# Side-chain recognition at a DUF3558 domain

The target, a DUF3558 domain-containing protein from Chlorobiaceae: MFPGGCTNVSDTETSSISGQSARQGLIEPCELITREDAERILGEPVLKGERSEQEAVGLKLCMYNPVDTNSWGFLQVALTQSAFMPENGLPPSDIFFSIRDAMSETRQDLEGLGDSAFIATGGLYLLKDEYYISIGAGNIDRPDVQERLKRAGKQALERLELLL

The starting design, an 87-residue minibinder: MVEELLELIKKMMKRNINDQVKRFFLQLFIIAYLAKKKGMDDIVKALYPWLEVQFDQYKRRRKDDDDDDDELIEKLIKELRKIVKEK

Co-folded model of the target and the binder:
Amino acid sequence: MFPGGCTNVSDTETSSISGQSARQGLIEPCELITREDAERILGEPVLKGERSEQEAVGLKLCMYNPVDTNSWGFLQVALTQSAFMPENGLPPSDIFFSIRDAMSETRQDLEGLGDSAFIATGGLYLLKDEYYISIGAGNIDRPDVQERLKRAGKQALERLELLL
Amino acid sequence: MVEELLELIKKMMKRNINDQVKRFFLQLFIIAYLAKKKGMDDIVKALYPWLEVQFDQYKRRRKDDDDDDDELIEKLIKELRKIVKEK
């Protein structure tokens, strides 16, 4: 029962909140691919994303496992970003290109996905600016796995671009 | 030592990595190799003990088998240990 309906907003947005928001800068891979996104991509219910991280290399990871314990499906989203590593850490682009060069004989380059992208053993690898995204979904010899990787990569990139 | 790390990484890359934990290790080994080549020893020192813990936990959740991949990951971790202790 709110007689007036409208309530005063807090006027404490003094502190140039926009500047503050820009500085937070950290992006979560579970937000690049949400649980709902993962369920749609995998075609089955999944558990809540499991998070892990390693700041020394700017890595955050989101792992979606299926509710069905007999399913072999999974979707793993890794994000490497400069804002999550110590000063003078490895640039995400250096990490991406080192991995790409190591897989030069077997990688399948993809067009139109970020600055550079490829599929190779382990999944999909994608670079956009200084954000390195890696996605795993199983055996890349399977066409359905490659389709899941491409859908996940596109979704993650679209989300990343909205958050930049 | 860096050359030995790279050769083990190449062996791992020849495997069909479709397991989420093994793909995680492969990427981190490549990152550790890059860090060592660039003289970023602090990164390698931070990664090594963390990788050792992750591998021990992984092995406990899976019953131990004669798994060539597990042996390869273990060799990679040992090479990182040597690199961390190098003066």

The target's site combined a strand surface (including Leu61, Met63, Gln76, Tyr132 and Ser134), a helical flank from Asp94 to Met103, and loops bearing Leu90, Thr121 and Asn139. The binder laid its second helix across this site, with its first and third helices and connecting loops at the edges. Nothing was tested at the bench; all structures and effects on binding were computed. Each trial was compared with the working design, the best obtained up to that point.

## Trial 1: Q20P and Y33W

In the binder's second helix, Gln20 rested on the target's Met63 and Phe74, while Tyr33 had no lasting contact. Under these swaps, predicted affinity rose, and both entered the working design.

Pro20 kept the packing and added a backbone hydrogen bond to the target's Gln76; Trp33 merely grazed Ser98. Proline suits the first turn of a helix and may have steadied it, though its contribution was not isolated.

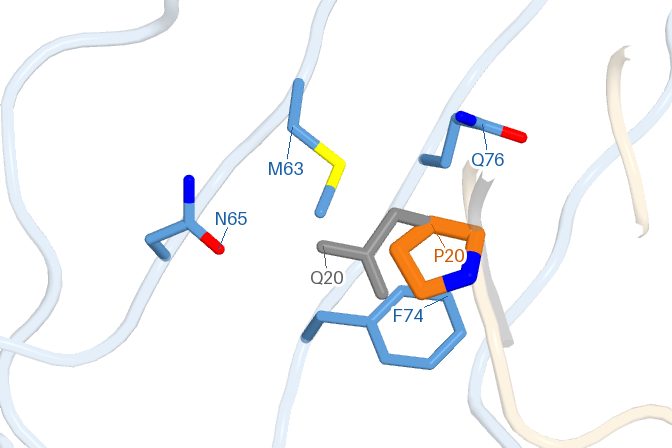
Q20P beside the target's Met63, Phe74 and Gln76, with the old side chain gray, the new one orange and target residues blue. These views use one predicted model apiece and draw its polar contacts as dashes; the text follows the consensus of the predictions, so the two can differ.

## Trial 2: P20S and I43N

The binder's Pro20 touched the target's Met63, Phe74 and Gln76, and Ile43, in the third helix, lay against Leu90. With these swaps, the binder was expected to bind far less tightly, and neither was kept.

Ser20 retained only Phe74. Asn43 left Leu90 and hydrogen-bonded to the backbone of the target's Ala56. That bond probably could not repay the loss of nonpolar packing at both positions.

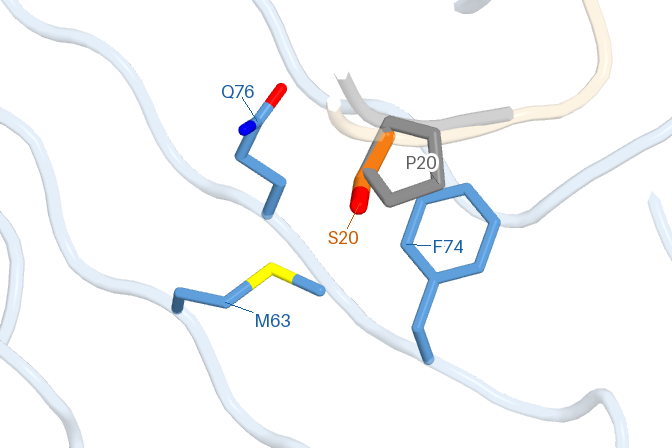
P20S with the target's Met63, Phe74 and Gln76.

## Trial 3: N18V and Q27R

The binder's loop residue Asn18 hydrogen-bonded to the backbone of the target's Asn139. Gln27, midway along the second helix, lay on Tyr125 and hydrogen-bonded to Tyr132 and Ser134. The pair seemed to diminish modelled affinity sharply and was discarded.

Val18 packed against the target's Gly138 and Asn139, while Arg27 abandoned its former partners for Gln76. Arginine may have been too long for hydroxyls that a glutamine amide reached well, although Val18 could have shared the cost.

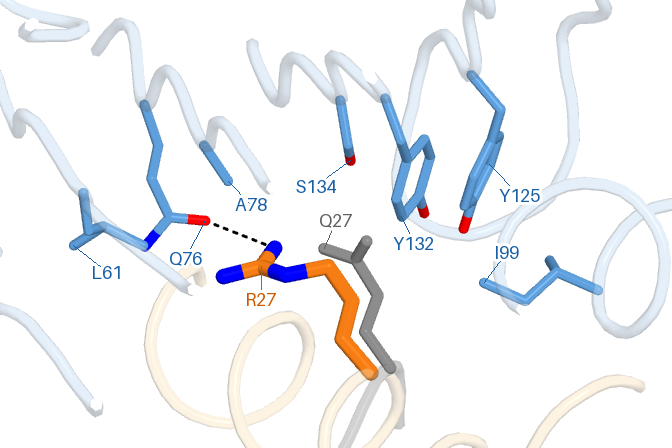
Q27R among the target's Gln76, Tyr125, Tyr132 and Ser134.

## Trial 4: M13E and W50Y

Met13, in the binder's first helix, touched the target's Ala102 and Met103 and made a backbone hydrogen bond to Thr121. Trp50, in the third helix, brushed Gln54. For this pair, computed binding went up, and both swaps were carried forward.

Glu13 kept Met103 and Thr121 and gained a hydrogen bond to the target's Thr106; Tyr50 remained marginal. The binder's Leu26, Gln27 and Ile30 also gained packing on the helical flank. A carboxylate suits a threonine hydroxyl, making Glu13 the likelier, though unproven, contributor.

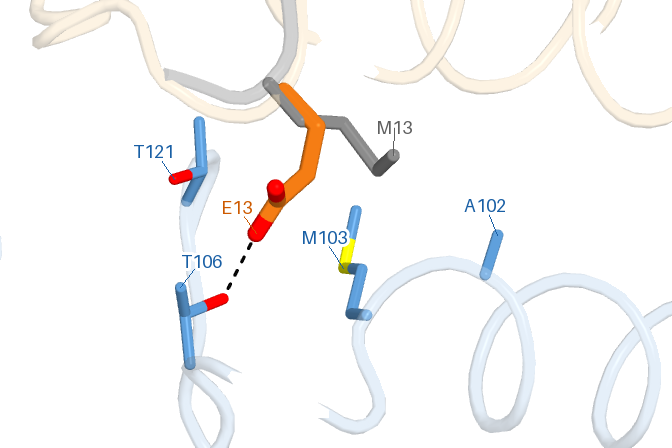
M13E near the target's Ala102, Met103, Thr106 and Thr121.

## Trial 5: P20A and L34I

The binder's Pro20 sat on the target's Met63 and Phe74, and Leu34, further along the same helix, nestled among Leu90, Asp94, Ile95 and Ser98. Under these swaps, predicted affinity fell steeply, so the working design stood.

Ala20 preserved both contacts but lacked proline's rigid ring. Ile34 lost the target's Asp94 and Ile95, perhaps because branching nearer the backbone altered its fit. Either change could have been responsible.

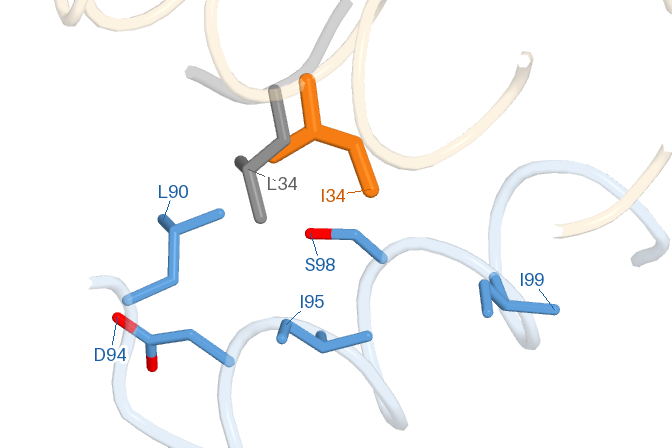
L34I with the target's Leu90, Asp94, Ile95 and Ser98.

## Trial 6: E13M and L26K

The binder's Glu13 hydrogen-bonded to the target's Thr106 and Thr121, while Leu26, in the second helix, leaned on Met103 and Thr121. With these swaps, the binder was expected to bind much more weakly; both were dropped.

Met13 kept only its packing on the target's Met103. Lys26 hydrogen-bonded to Thr121 but left Met103. Losing polar bonds at one position while putting a charge beside a nonpolar patch at the other plausibly explained the decline.

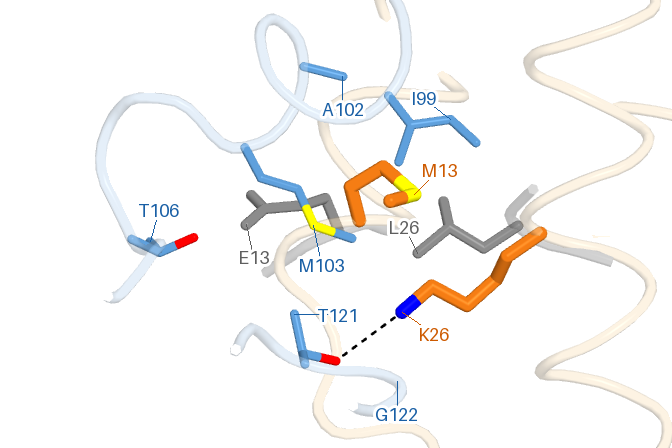
E13M and L26K near the target's Met103, Thr106 and Thr121.

## Trial 7: E13H and I17E

The binder's Glu13 engaged the target's Met103, Thr106 and Thr121, and Ile17, in the following loop, also packed on Thr121. The swaps appeared to weaken modelled affinity greatly and were set aside.

His13 preserved the packing and backbone bond but made no hydrogen bond to the target's Thr106. Glu17 found no stable partner, suggesting that a carboxylate was a poor substitute for isoleucine's nonpolar surface.

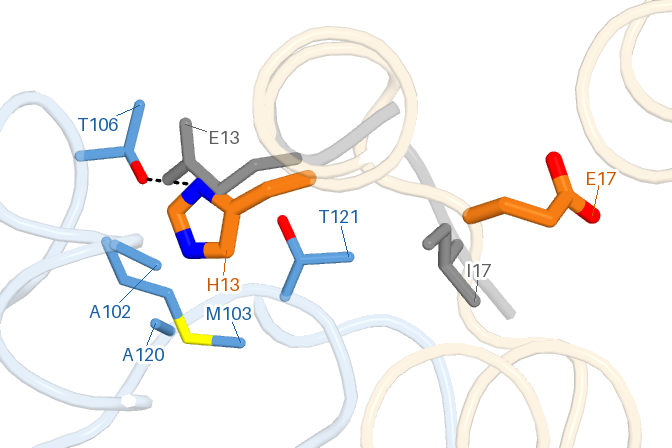
E13H and I17E beside the target's Met103, Thr106 and Thr121.

## Trial 8: K14F and Q27V

Lys14, in the binder's first helix, skimmed the target's Glu105. Gln27 packed on Ile99 and Tyr125 and bonded to Tyr132 and Ser134. Here computed binding went down, and neither swap was retained.

Phe14 reached the target's Gly122, and Val27 shifted to Leu59 and Ala78. Valine cannot hydrogen-bond through its side chain, and the new packing apparently did not compensate.

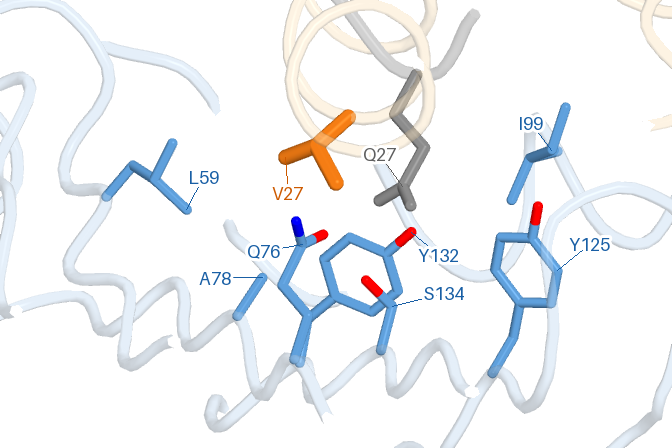
Q27V among the target's Leu59, Ala78, Tyr132 and Ser134.

## Trial 9: E13M and A35L

The binder's Glu13 still bonded to the target's Thr106, while Ala35, in the second helix, scarcely reached Leu90. Under these swaps, predicted affinity dropped heavily, leaving the working design unchanged.

Leu35 packed on the target's Leu90, but Met13 lost Thr106, and the binder's Phe24, Leu26 and Gln27 each shed some packing. A second large decline involving E13M pointed toward glutamate's value, although a companion swap again clouded the inference.

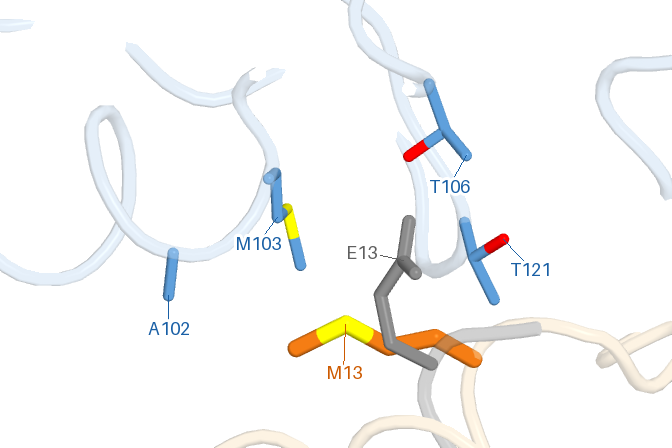
E13M with the target's Met103, Thr106 and Thr121.

## Trial 10: N16K and I30H

The binder's loop residue Asn16 lightly touched the target's Asn139 and Asp141; Ile30, in the second helix, rested on Ile99 and Ala102. With these swaps, the binder was expected to bind about as tightly, and they were not adopted.

Lys16 formed a salt bridge with the target's Asp141, while His30 kept only Ile99. Gains and losses may have cancelled. The binder's Glu13 also lost Thr106, so that bond alone could not account for the preceding declines.

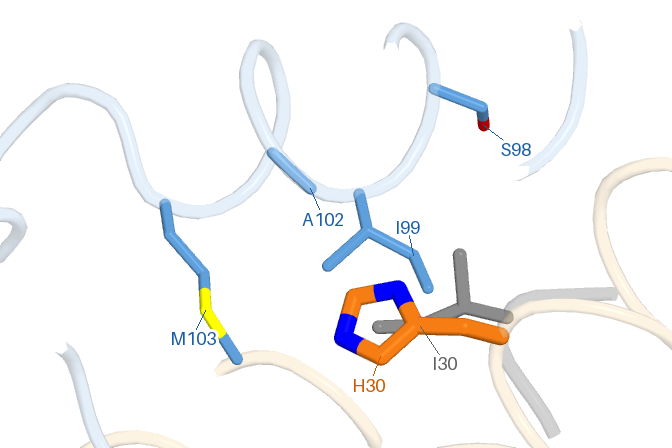
I30H beside the target's Ile99 and Ala102.

## Trial 11: K14H and I43L

The binder's Lys14 was in faint contact with the target's Glu105, and Ile43 lay on Leu90. The pair seemed to leave modelled affinity intact, and the working design remained.

His14 hydrogen-bonded to the target's Glu105, but the binder's Glu13 came near that same acid, a possible offsetting repulsion. Leu43 kept Leu90 and added Ala56, consistent with a patch that accepted either aliphatic shape.

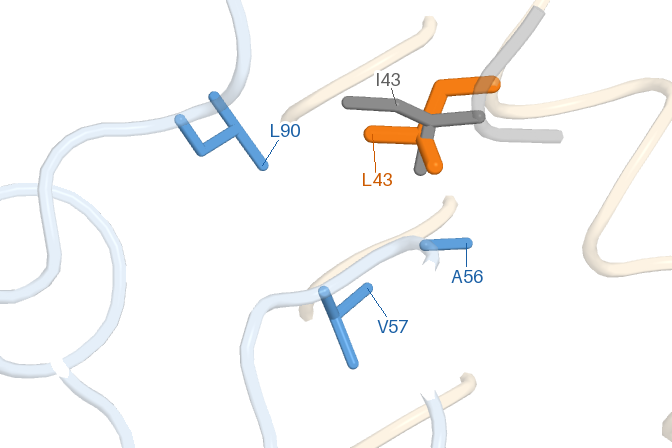
I43L with the target's Ala56 and Leu90.

## Trial 12: R23I and Q27L

The binder's Arg23 hydrogen-bonded to the target's Gln76, Ser134 and Gly122 backbone. A helical turn away, Gln27 bonded to Tyr132 and Ser134. For these swaps, computed binding fell markedly, and both were rejected.

Ile23 only packed on the target's Gly122, and Leu27 only on Tyr125. Covering polar groups with hydrocarbon costs them water without supplying new partners, which probably happened here.

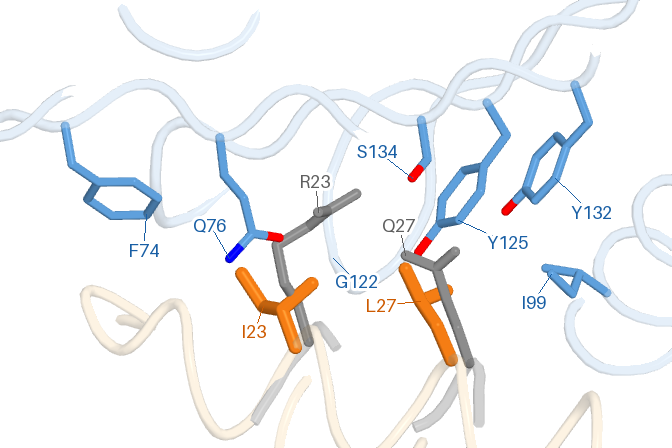
R23I and Q27L among the target's Gln76, Gly122, Tyr125, Tyr132 and Ser134.

## Trial 13: F24Q

Phe24, in the binder's second helix, lay against the target's Leu59 and Leu61. Under F24Q, predicted affinity went up, and the swap joined the working design.

Gln24 gave up Leu59, kept Leu61, and both packed against and hydrogen-bonded to the target's Gln76. The binder's Arg15 and Ile17 also regained backbone bonds to Thr121. Glutamine apparently suited this boundary, offering methylenes to the leucine and an amide to the polar neighbour.

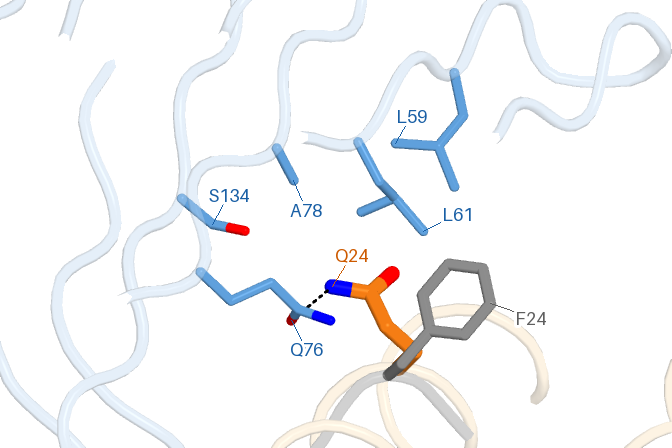
F24Q beside the target's Leu59, Leu61 and Gln76.

## Trial 14: I31T and A46T

Ile31, in the binder's second helix, contacted the target's Val57 and Ile95; Ala46, in the third, just reached Ala56. With these swaps, the binder was expected to bind roughly as before, and neither was taken up.

Thr31 kept both partners, perhaps because threonine shares isoleucine's branching. Thr46 packed on the target's Ala56 without evident net benefit.

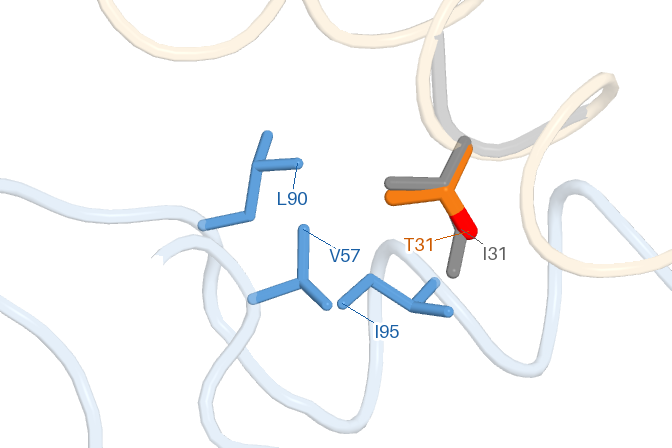
I31T with the target's Val57 and Ile95.

## Trial 15: N16K and N18T

In the binder's loop, Asn16 brushed the target's Thr121, Asn139 and Asp141, and Asn18 rested on Asn139. The swaps appeared to leave modelled affinity essentially unchanged and were not kept.

Lys16 again paired with the target's Asp141, and Thr18 touched Gly138 and Asn139. A salt bridge at the rim may gain little, since water already satisfies both charges.

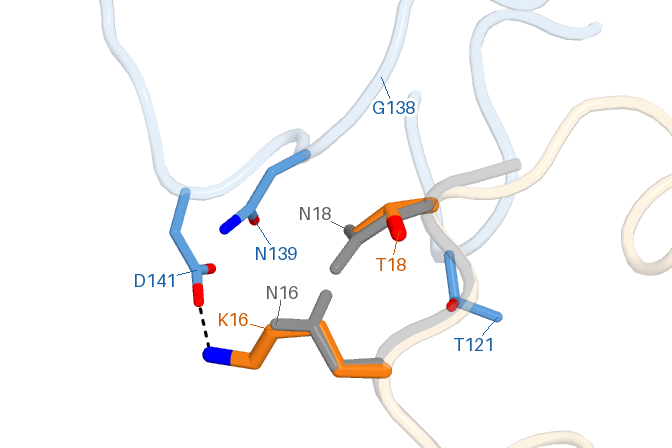
N18T and N16K near the target's Gly138, Asn139 and Asp141.

## Trial 16: E13F

The binder's Glu13 hydrogen-bonded to the target's Thr106. With E13F, computed binding declined, and glutamate was retained.

Phe13 packed on the target's Ala102 and Met103 instead, while the binder's Ile30 lost Ala102 and Arg23 lost its bond to Gly122. This lone swap supported a preference for glutamate, perhaps owed as much to the seating of neighbouring residues as to its own bond.

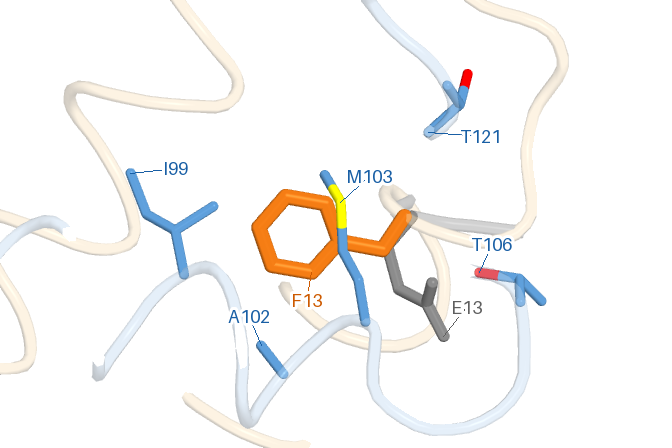
E13F beside the target's Ala102, Met103 and Thr106.

## The resulting design

The best design came from trial 13 and carried M13E, Q20P, F24Q, Y33W and W50Y. It was predicted to bind far better than the start, with a confidently modelled interface.

Its sequence: MVEELLELIKKMEKRNINDPVKRQFLQLFIIAWLAKKKGMDDIVKALYPYLEVQFDQYKRRRKDDDDDDDELIEKLIKELRKIVKEK

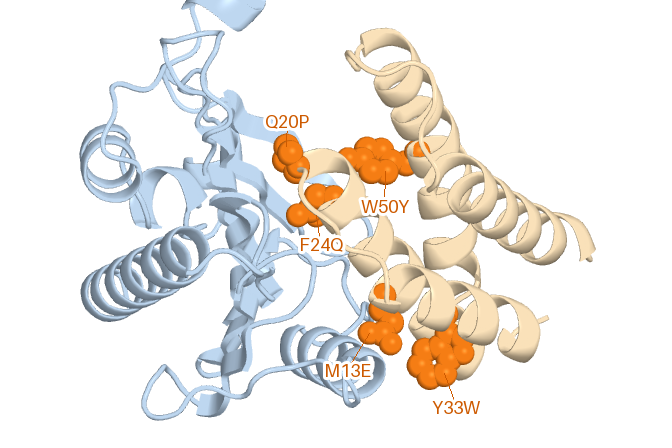
The final complex, target pale blue and binder pale orange, with side chains that differ from the start as orange spheres.

## What the target wants

The predictions favored a polar core on the binder's second helix: Arg23 reaching the target's Gln76, Ser134 and Gly122 backbone, Gln24 meeting Gln76, and Gln27 bonding to Tyr132 and Ser134. Around it they favored nonpolar packing, with the binder's Pro20 on the target's Met63 and Phe74, Ile17 on Thr121, Leu26 on Met103, and Leu34 and an aliphatic residue at position 43 on Leu90. At the edge, glutamate was preferred at binder position 13, near the target's Thr106. The binder's Lys38 paired with the target's Asp94 but was never varied.

Most swaps came in pairs, so only the preferences at binder positions 13 and 24 were isolated. With that caution, the predictions argued against hydrophobic residues in the polar core, arginine at binder position 27, charges at 17 or 26, and replacing Pro20. Extra contacts from binder positions 14, 16, 18 and 46 brought no predicted net gain.